Scientist: A lone histidine sits on a loop in this binding site, among helices crowded with charged side chains. The target is the pentacotripeptide-repeat region of a PRORP domain-containing protein from flowering plants.

Its sequence is: MNRRGIPGEPDSYILLIKSYLSKGEPADAKTALDSMIEGGHIPESSLFRSVIESLFEDGRVQTASRVMKSMVEKGVMENMDLVAKILEALFMRGHVEEALGRIDLLMQSGCALQFDSLLSVLAEKGKTIAALKLLDFALREIAV

The starting antibody Fv is: VH: QVQLLESGAVLARPGTSVKISCKASGFSFSKAFYHWVKQRPGQGLEWIGGNIPGYGIAMYDPKFQGRVTITADTSTSTVFMELSSLRSEDTAVYYCARSDGGIIDYWGQGTLVTVSS VL: DIQMTQSPSSLSASVGDRVTITCKASQDIHDELSWYQQKPEKAPKSLIYYTDKLEDGVPSRFSGSGSGTDYTLTISSLQPEDFATYYCLQYDELPLTFGGGTKVEIK

Colleague: That histidine is His95. Target residues carry no prefix, while H: and L: mark the antibody's heavy and light chains, each numbered sequentially. All structures and binding effects here are computed from modelled interfaces, not measured. Each step is compared with the parent sequence, the best design up to that point.

Scientist: Start with H:G101E in CDR-H3 and L:L94N in CDR-L3. What do they change?

Colleague: H:Gly101 only grazes Gln62, Glu97 and Glu98, while L:Leu94 lies against Gly94 and shares a backbone hydrogen bond with Arg93. The pair ranks higher and becomes the parent sequence. H:Glu101 forms salt bridges with Lys69 and Arg102 and a backbone hydrogen bond to Arg66, though it approaches the like-charged Glu98. L:Asn94 adds a hydrogen bond to Gly94's backbone. Both polar groups find partners, so either could contribute.

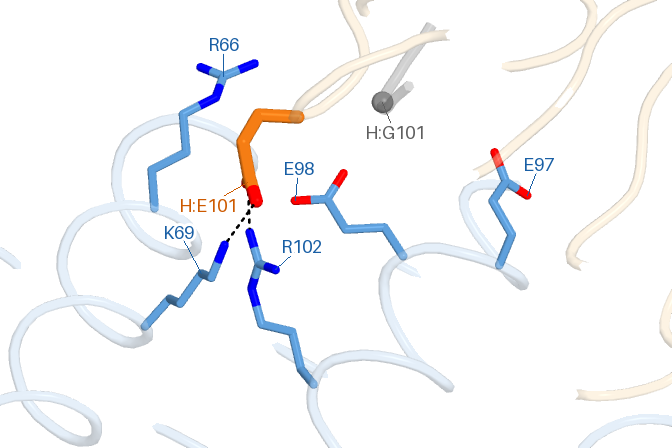
H:G101E near Arg66, Lys69, Glu98 and Arg102, with the old residue gray, the new one orange and target residues blue. In every panel, a dashed line is a polar contact in that particular model; the text follows the consensus of the predictions, so the two can differ.

Scientist: What about L:E93N, where the CDR-L3 glutamate rests against Arg93?

Colleague: It is predicted to be neutral, so the parent sequence stays. The asparagine only brushes Arg93 and His95. Elsewhere, a backbone hydrogen bond to Arg140 appears and the one to Arg66 disappears. The glutamate forms no salt bridge, which may make its charge dispensable.

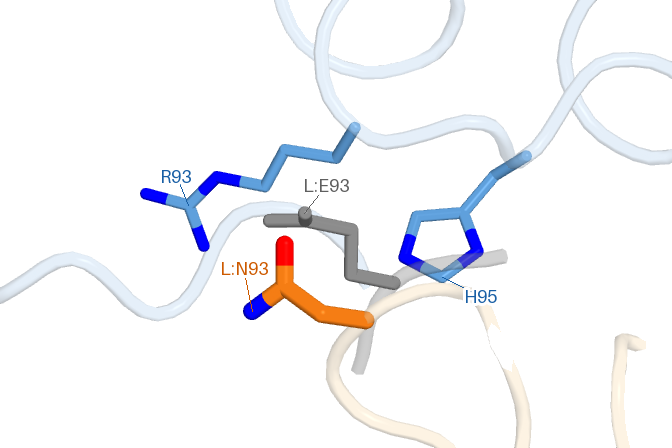
L:E93N beside Arg93 and His95.

Scientist: And H:E101L, replacing the partner of Arg66, Lys69 and Arg102?

Colleague: That ranks lower. Leucine leans on Glu98 but loses the bonds to those basic residues. Pairing with their charges apparently outweighs the cost of having Glu98 nearby.

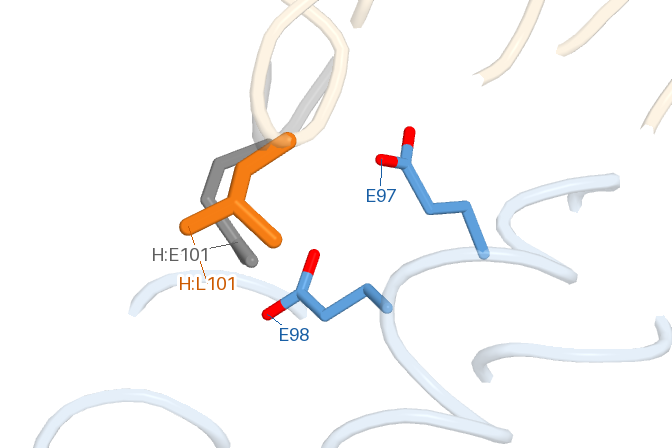
H:E101L near Glu97 and Glu98, with the old binder laid onto the new pose.

Scientist: How do H:G102K and L:Y50N fare together?

Colleague: H:Gly102 in CDR-H3 skims Gln62, and L:Tyr50 in CDR-L2 hydrogen-bonds to Arg60 and Thr63. The variant ranks far worse, with no reliable placement on the target. Lysine may be unwelcome near the arginines, or asparagine too short to replace tyrosine.

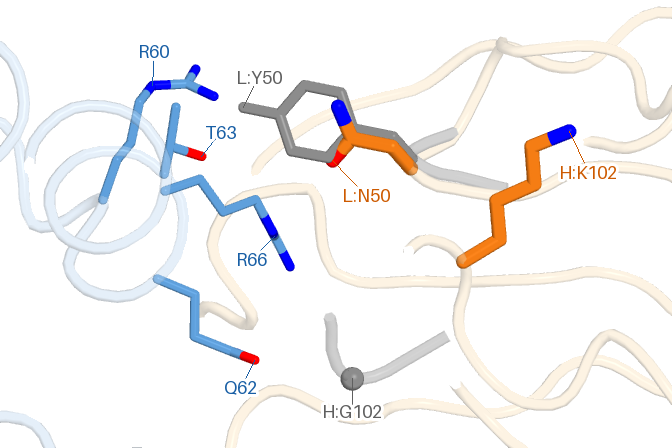
L:Y50N and H:G102K near Arg60, Gln62, Thr63 and Arg66, overlaid on the earlier pose.

Scientist: Take H:I52R with H:E101D. The CDR-H2 isoleucine touches Glu97, and the glutamate holds its basic partners.

Colleague: Together they are expected to reduce affinity. Arginine still touches Glu97 but makes no salt bridge, and aspartate keeps the bonds to Arg66, Lys69 and Arg102. These contacts don't explain the decline.

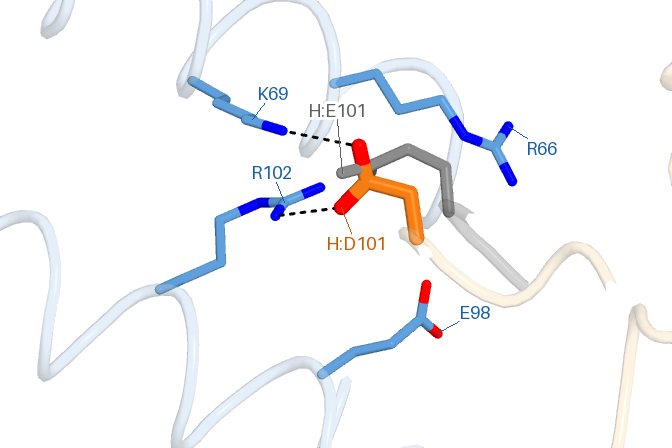
H:E101D among Arg66, Lys69, Glu98 and Arg102.

Scientist: What happens with H:F33H, H:E101Y and L:N94D?

Colleague: H:Phe33 in CDR-H1 covers Glu97, H:Glu101 bridges Lys69 and Arg102, and L:Asn94 bonds to the backbone of Arg93 and Gly94. This set is predicted to be strongly deleterious. Histidine and aspartate hardly reach the target, and tyrosine lies against Glu97 and Glu98 without the salt bridges. The losses probably add up.

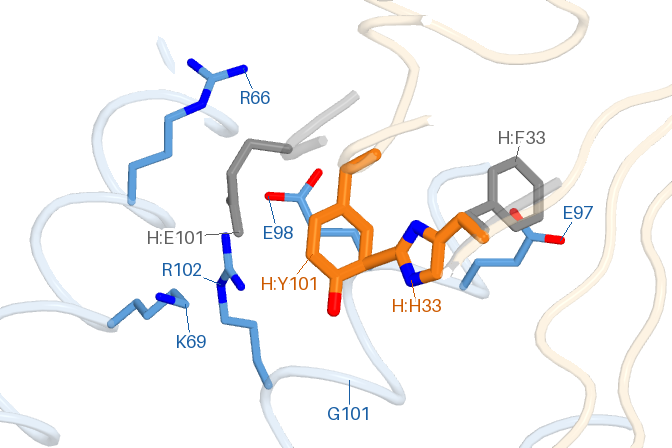
H:E101Y and H:F33H near Arg66, Lys69, Glu97, Glu98 and Arg102.

Scientist: L:Asp31 in CDR-L1 pairs with Arg60. L:Asp92 in CDR-L3 pairs with Arg93 and makes a backbone hydrogen bond to His95. What of L:D31S with L:D92G?

Colleague: Binding is predicted to be much weaker, and the modelled arrangement becomes uncertain. Removing both carboxylates likely leaves those arginines without their counter-charges, though I can't divide the cost between the mutations.

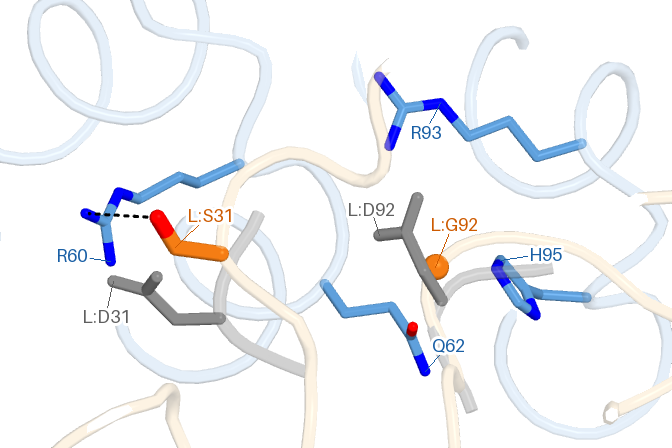
L:D92G and L:D31S near Arg60, Gln62, Arg93 and His95.

Scientist: And H:Y55P with L:Y91W?

Colleague: H:Tyr55 in CDR-H2 sits against Leu100 and Phe137, while L:Tyr91 in CDR-L3 has a backbone hydrogen bond to Gln62. The combination ranks far lower and yields no trustworthy pose. Proline removes an aromatic ring from a hydrophobic patch and constrains the loop, while tryptophan could crowd its surroundings.

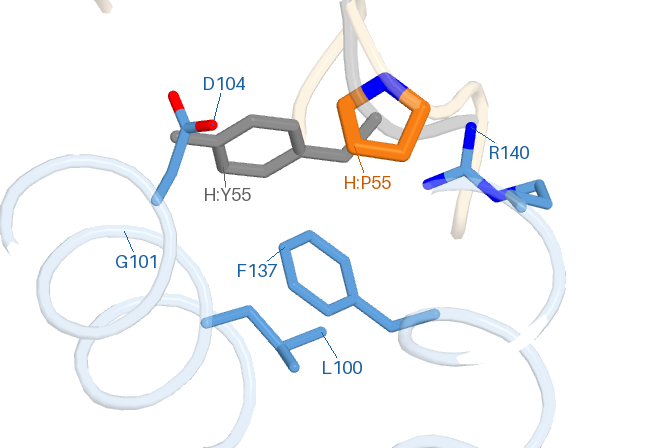
H:Y55P near Leu100, Asp104 and Phe137, overlaid on the earlier pose.

Scientist: What does L:Y50K do alone, given the tyrosine's hydrogen bonds to Arg60 and Thr63?

Colleague: It is expected to reduce affinity sharply. Lysine keeps the bond to Thr63 but loses Arg60 and brings positive charge close to Arg66. L:Glu32 also loses its bond to Thr63. Repulsion and the missing tyrosine may both matter.

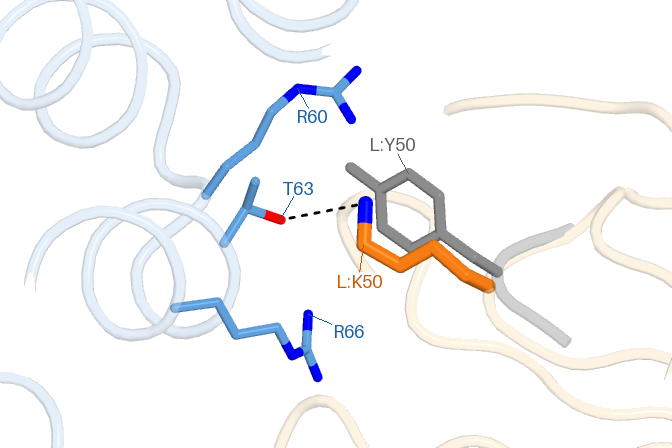
L:Y50K beside Arg60, Thr63 and Arg66.

Scientist: Consider H:F33D, H:Y55W and H:G102Y. The old residues respectively touch Glu97, cover Leu100 and Phe137, and graze Gln62.

Colleague: That trio ranks much worse. Tryptophan keeps the hydrophobic patch and reaches Asp104, and tyrosine hydrogen-bonds to His95 and Glu97. But aspartate makes no lasting contact, and the salt bridge from H:Lys31 to Asp104 goes, as do hydrogen bonds to Arg66 and Thr63. An acid near Glu97 is a plausible culprit, though not an isolated one.

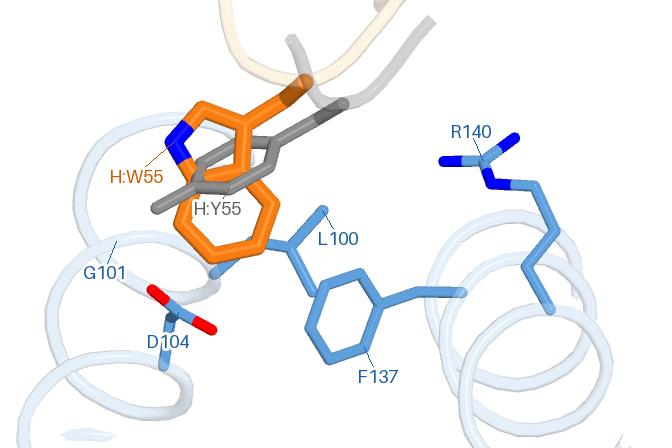
H:Y55W near Leu100, Asp104, Phe137 and Arg140.

Scientist: How about H:A58Y in CDR-H2, where alanine makes a backbone hydrogen bond to Lys133?

Colleague: The prediction is for much weaker binding. The hydrogen bond survives, so the contacts give no explanation. Perhaps the loop cannot accommodate the ring.

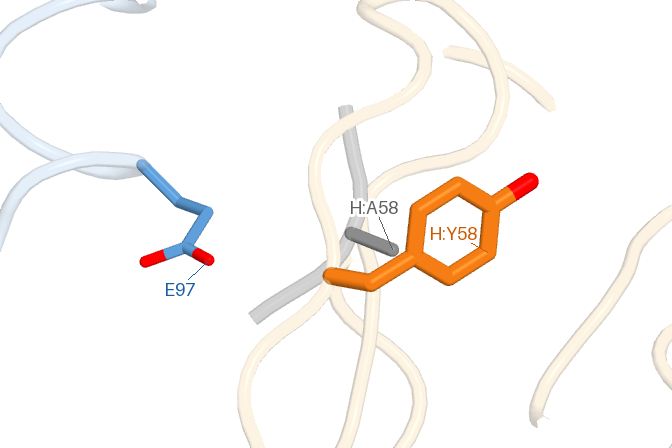
H:A58Y shown with Glu97.

Scientist: What comes of H:I57D, H:G102F and L:L96A?

Colleague: H:Ile57 in CDR-H2 leans on Lys133, H:Gly102 skims Gln62, and L:Leu96 in CDR-L3 has no consistent target contact. The set is expected to enhance affinity and is carried forward. Phenylalanine nestles among Gln62, Leu90, His95 and Glu98, aspartate makes a backbone hydrogen bond to Lys133, and alanine stays off the target. H:Ile52 and H:Tyr55 gain backbone hydrogen bonds, and H:Glu101 no longer crowds Glu98. Filling the space beside His95 may help, but the mutations share the credit.

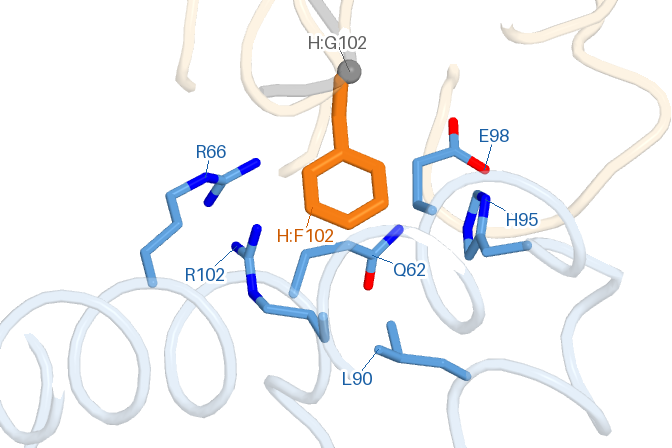
H:G102F among Gln62, Leu90, His95 and Glu98.

Scientist: And H:Y55K with H:M59R, both in CDR-H2?

Colleague: H:Tyr55 now contacts Glu97, Leu100, Gly101 and Phe137, and hydrogen-bonds to Asp104 and, through backbone, Lys133. H:Met59 lies against Val96, Ile129 and Lys133. The pair is predicted to be highly deleterious, and no dependable complex emerges. Positive charges probably suit these largely hydrophobic surfaces poorly, especially beside Lys133.

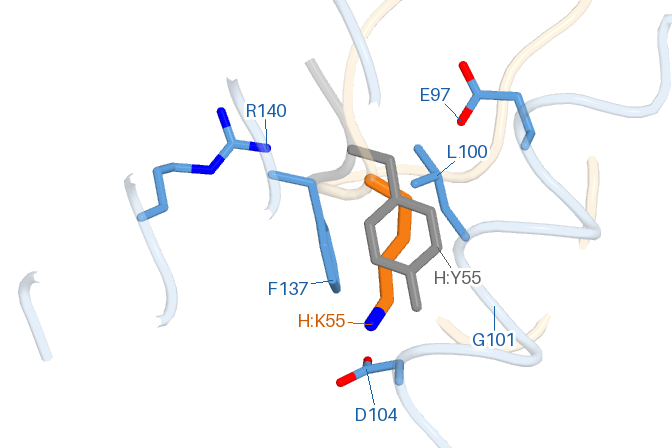
H:Y55K near Leu100, Asp104 and Phe137, overlaid on the earlier pose.

Scientist: H:Gly54 in that loop only brushes Arg140. What does H:G54A do?

Colleague: It is predicted to bind more tightly and joins the parent sequence. Alanine makes the same faint contact, so the interface doesn't explain the gain. A methyl group restricts backbone freedom and might steady the loop.

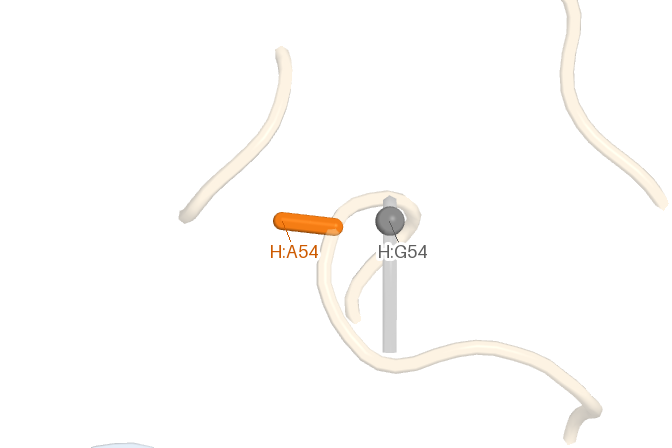
H:G54A, with no target residue close enough to draw.

Scientist: What about H:E101M, at the position bonded to Arg66, Lys69 and Arg102?

Colleague: It ranks far lower, without a credible pose. Methionine has length and flexibility but no charge. As with leucine, the result suggests this spot needs the carboxylate.

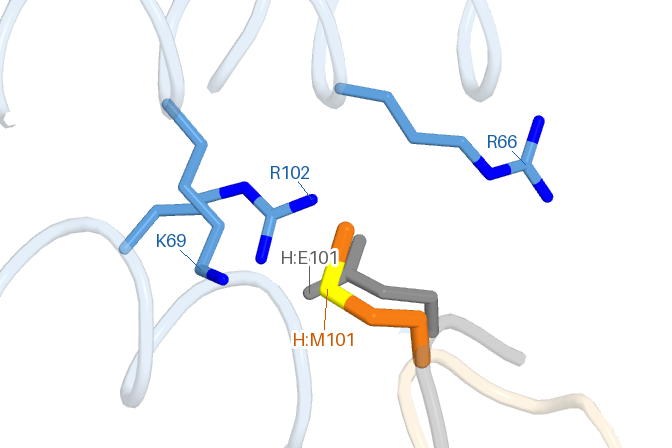
H:E101M near Arg66, Lys69 and Arg102, overlaid on the earlier pose.

Scientist: How does H:F102Y do with L:H30Y? The phenylalanine contacts Gln62, Leu90, His95 and Glu98, and the CDR-L1 histidine meets Gly59 and Arg60.

Colleague: This variant ranks worse. L:Tyr30 adds contact with Arg93 and a backbone hydrogen bond to Arg60, but H:Tyr102 loses Leu90, and L:Tyr91 loses its backbone bond to His95. The added hydroxyl may fit poorly near Leu90, although either mutation could be responsible.

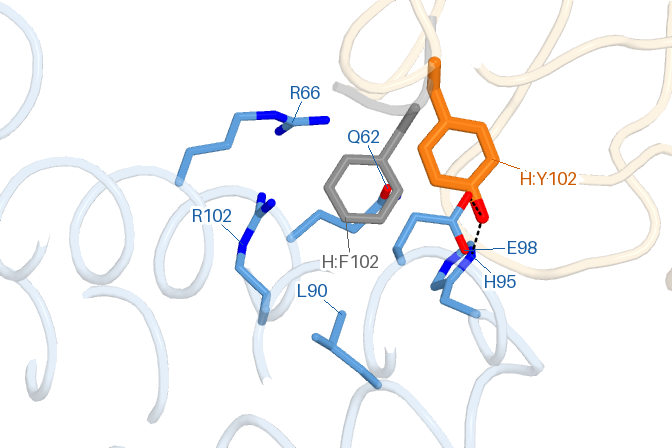
H:F102Y near Gln62, Leu90, His95 and Glu98.

Scientist: And H:I52L with H:F102R? The isoleucine touches Glu97 and has a backbone hydrogen bond to it, while the phenylalanine sits beside Leu90 and His95.

Colleague: They are expected to reduce affinity greatly. Leucine touches Glu97 without the bond, arginine finds no stable partner, and CDR-H2 loses its backbone bonds to Lys133 and contact with Ile129. Together with the earlier lysine, this hints that H:102 dislikes positive charge, but neither appears alone.

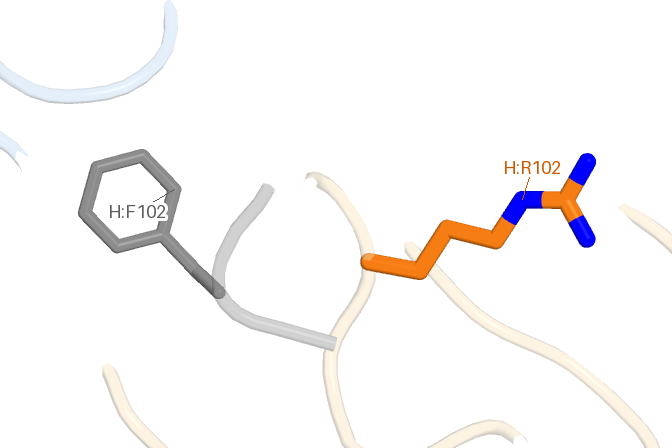
H:F102R, with the old binder laid onto the new pose and no target residue close enough to draw.

Scientist: Which design comes out on top?

Colleague: The one carrying H:G54A, H:I57D, H:G101E, H:G102F, L:L94N and L:L96A. It ranks far higher than the start, with a confidently predicted interface.

Its sequence is: VH: QVQLLESGAVLARPGTSVKISCKASGFSFSKAFYHWVKQRPGQGLEWIGGNIPAYGDAMYDPKFQGRVTITADTSTSTVFMELSSLRSEDTAVYYCARSDEFIIDYWGQGTLVTVSS VL: DIQMTQSPSSLSASVGDRVTITCKASQDIHDELSWYQQKPEKAPKSLIYYTDKLEDGVPSRFSGSGSGTDYTLTISSLQPEDFATYYCLQYDENPATFGGGTKVEIK

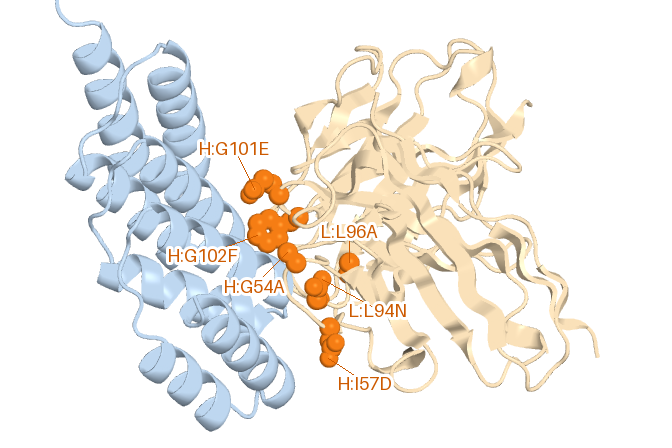
The final complex, with the target pale blue, the binder pale orange and the mutated side chains as orange spheres.

Scientist: So what does this target want from a binder?

Colleague: The predictions favor acids facing its basic residues. The clearest case is glutamate at H:101, for Lys69 and Arg102. L:Asp31, L:Glu32 and L:Asp92 likewise pair with Arg60, Arg66 and Arg93, while H:Lys31 answers Asp104.

They also favor aromatic rings: tyrosine at L:50, phenylalanine at H:33 against Glu97, tyrosine at H:55 over Leu100 and Phe137, and phenylalanine at H:102 beside Leu90 and His95. H:Met59 covers Val96 and Ile129, and L:Asn94 bonds to the target loop's backbone. Most of these preferences rest on combined mutations and are less certain. Alanine is favored at H:54 and over tyrosine at H:58.

Avoid uncharged replacements at H:101 and lysine at L:50, and be wary of positive charge at H:55, H:59 or H:102.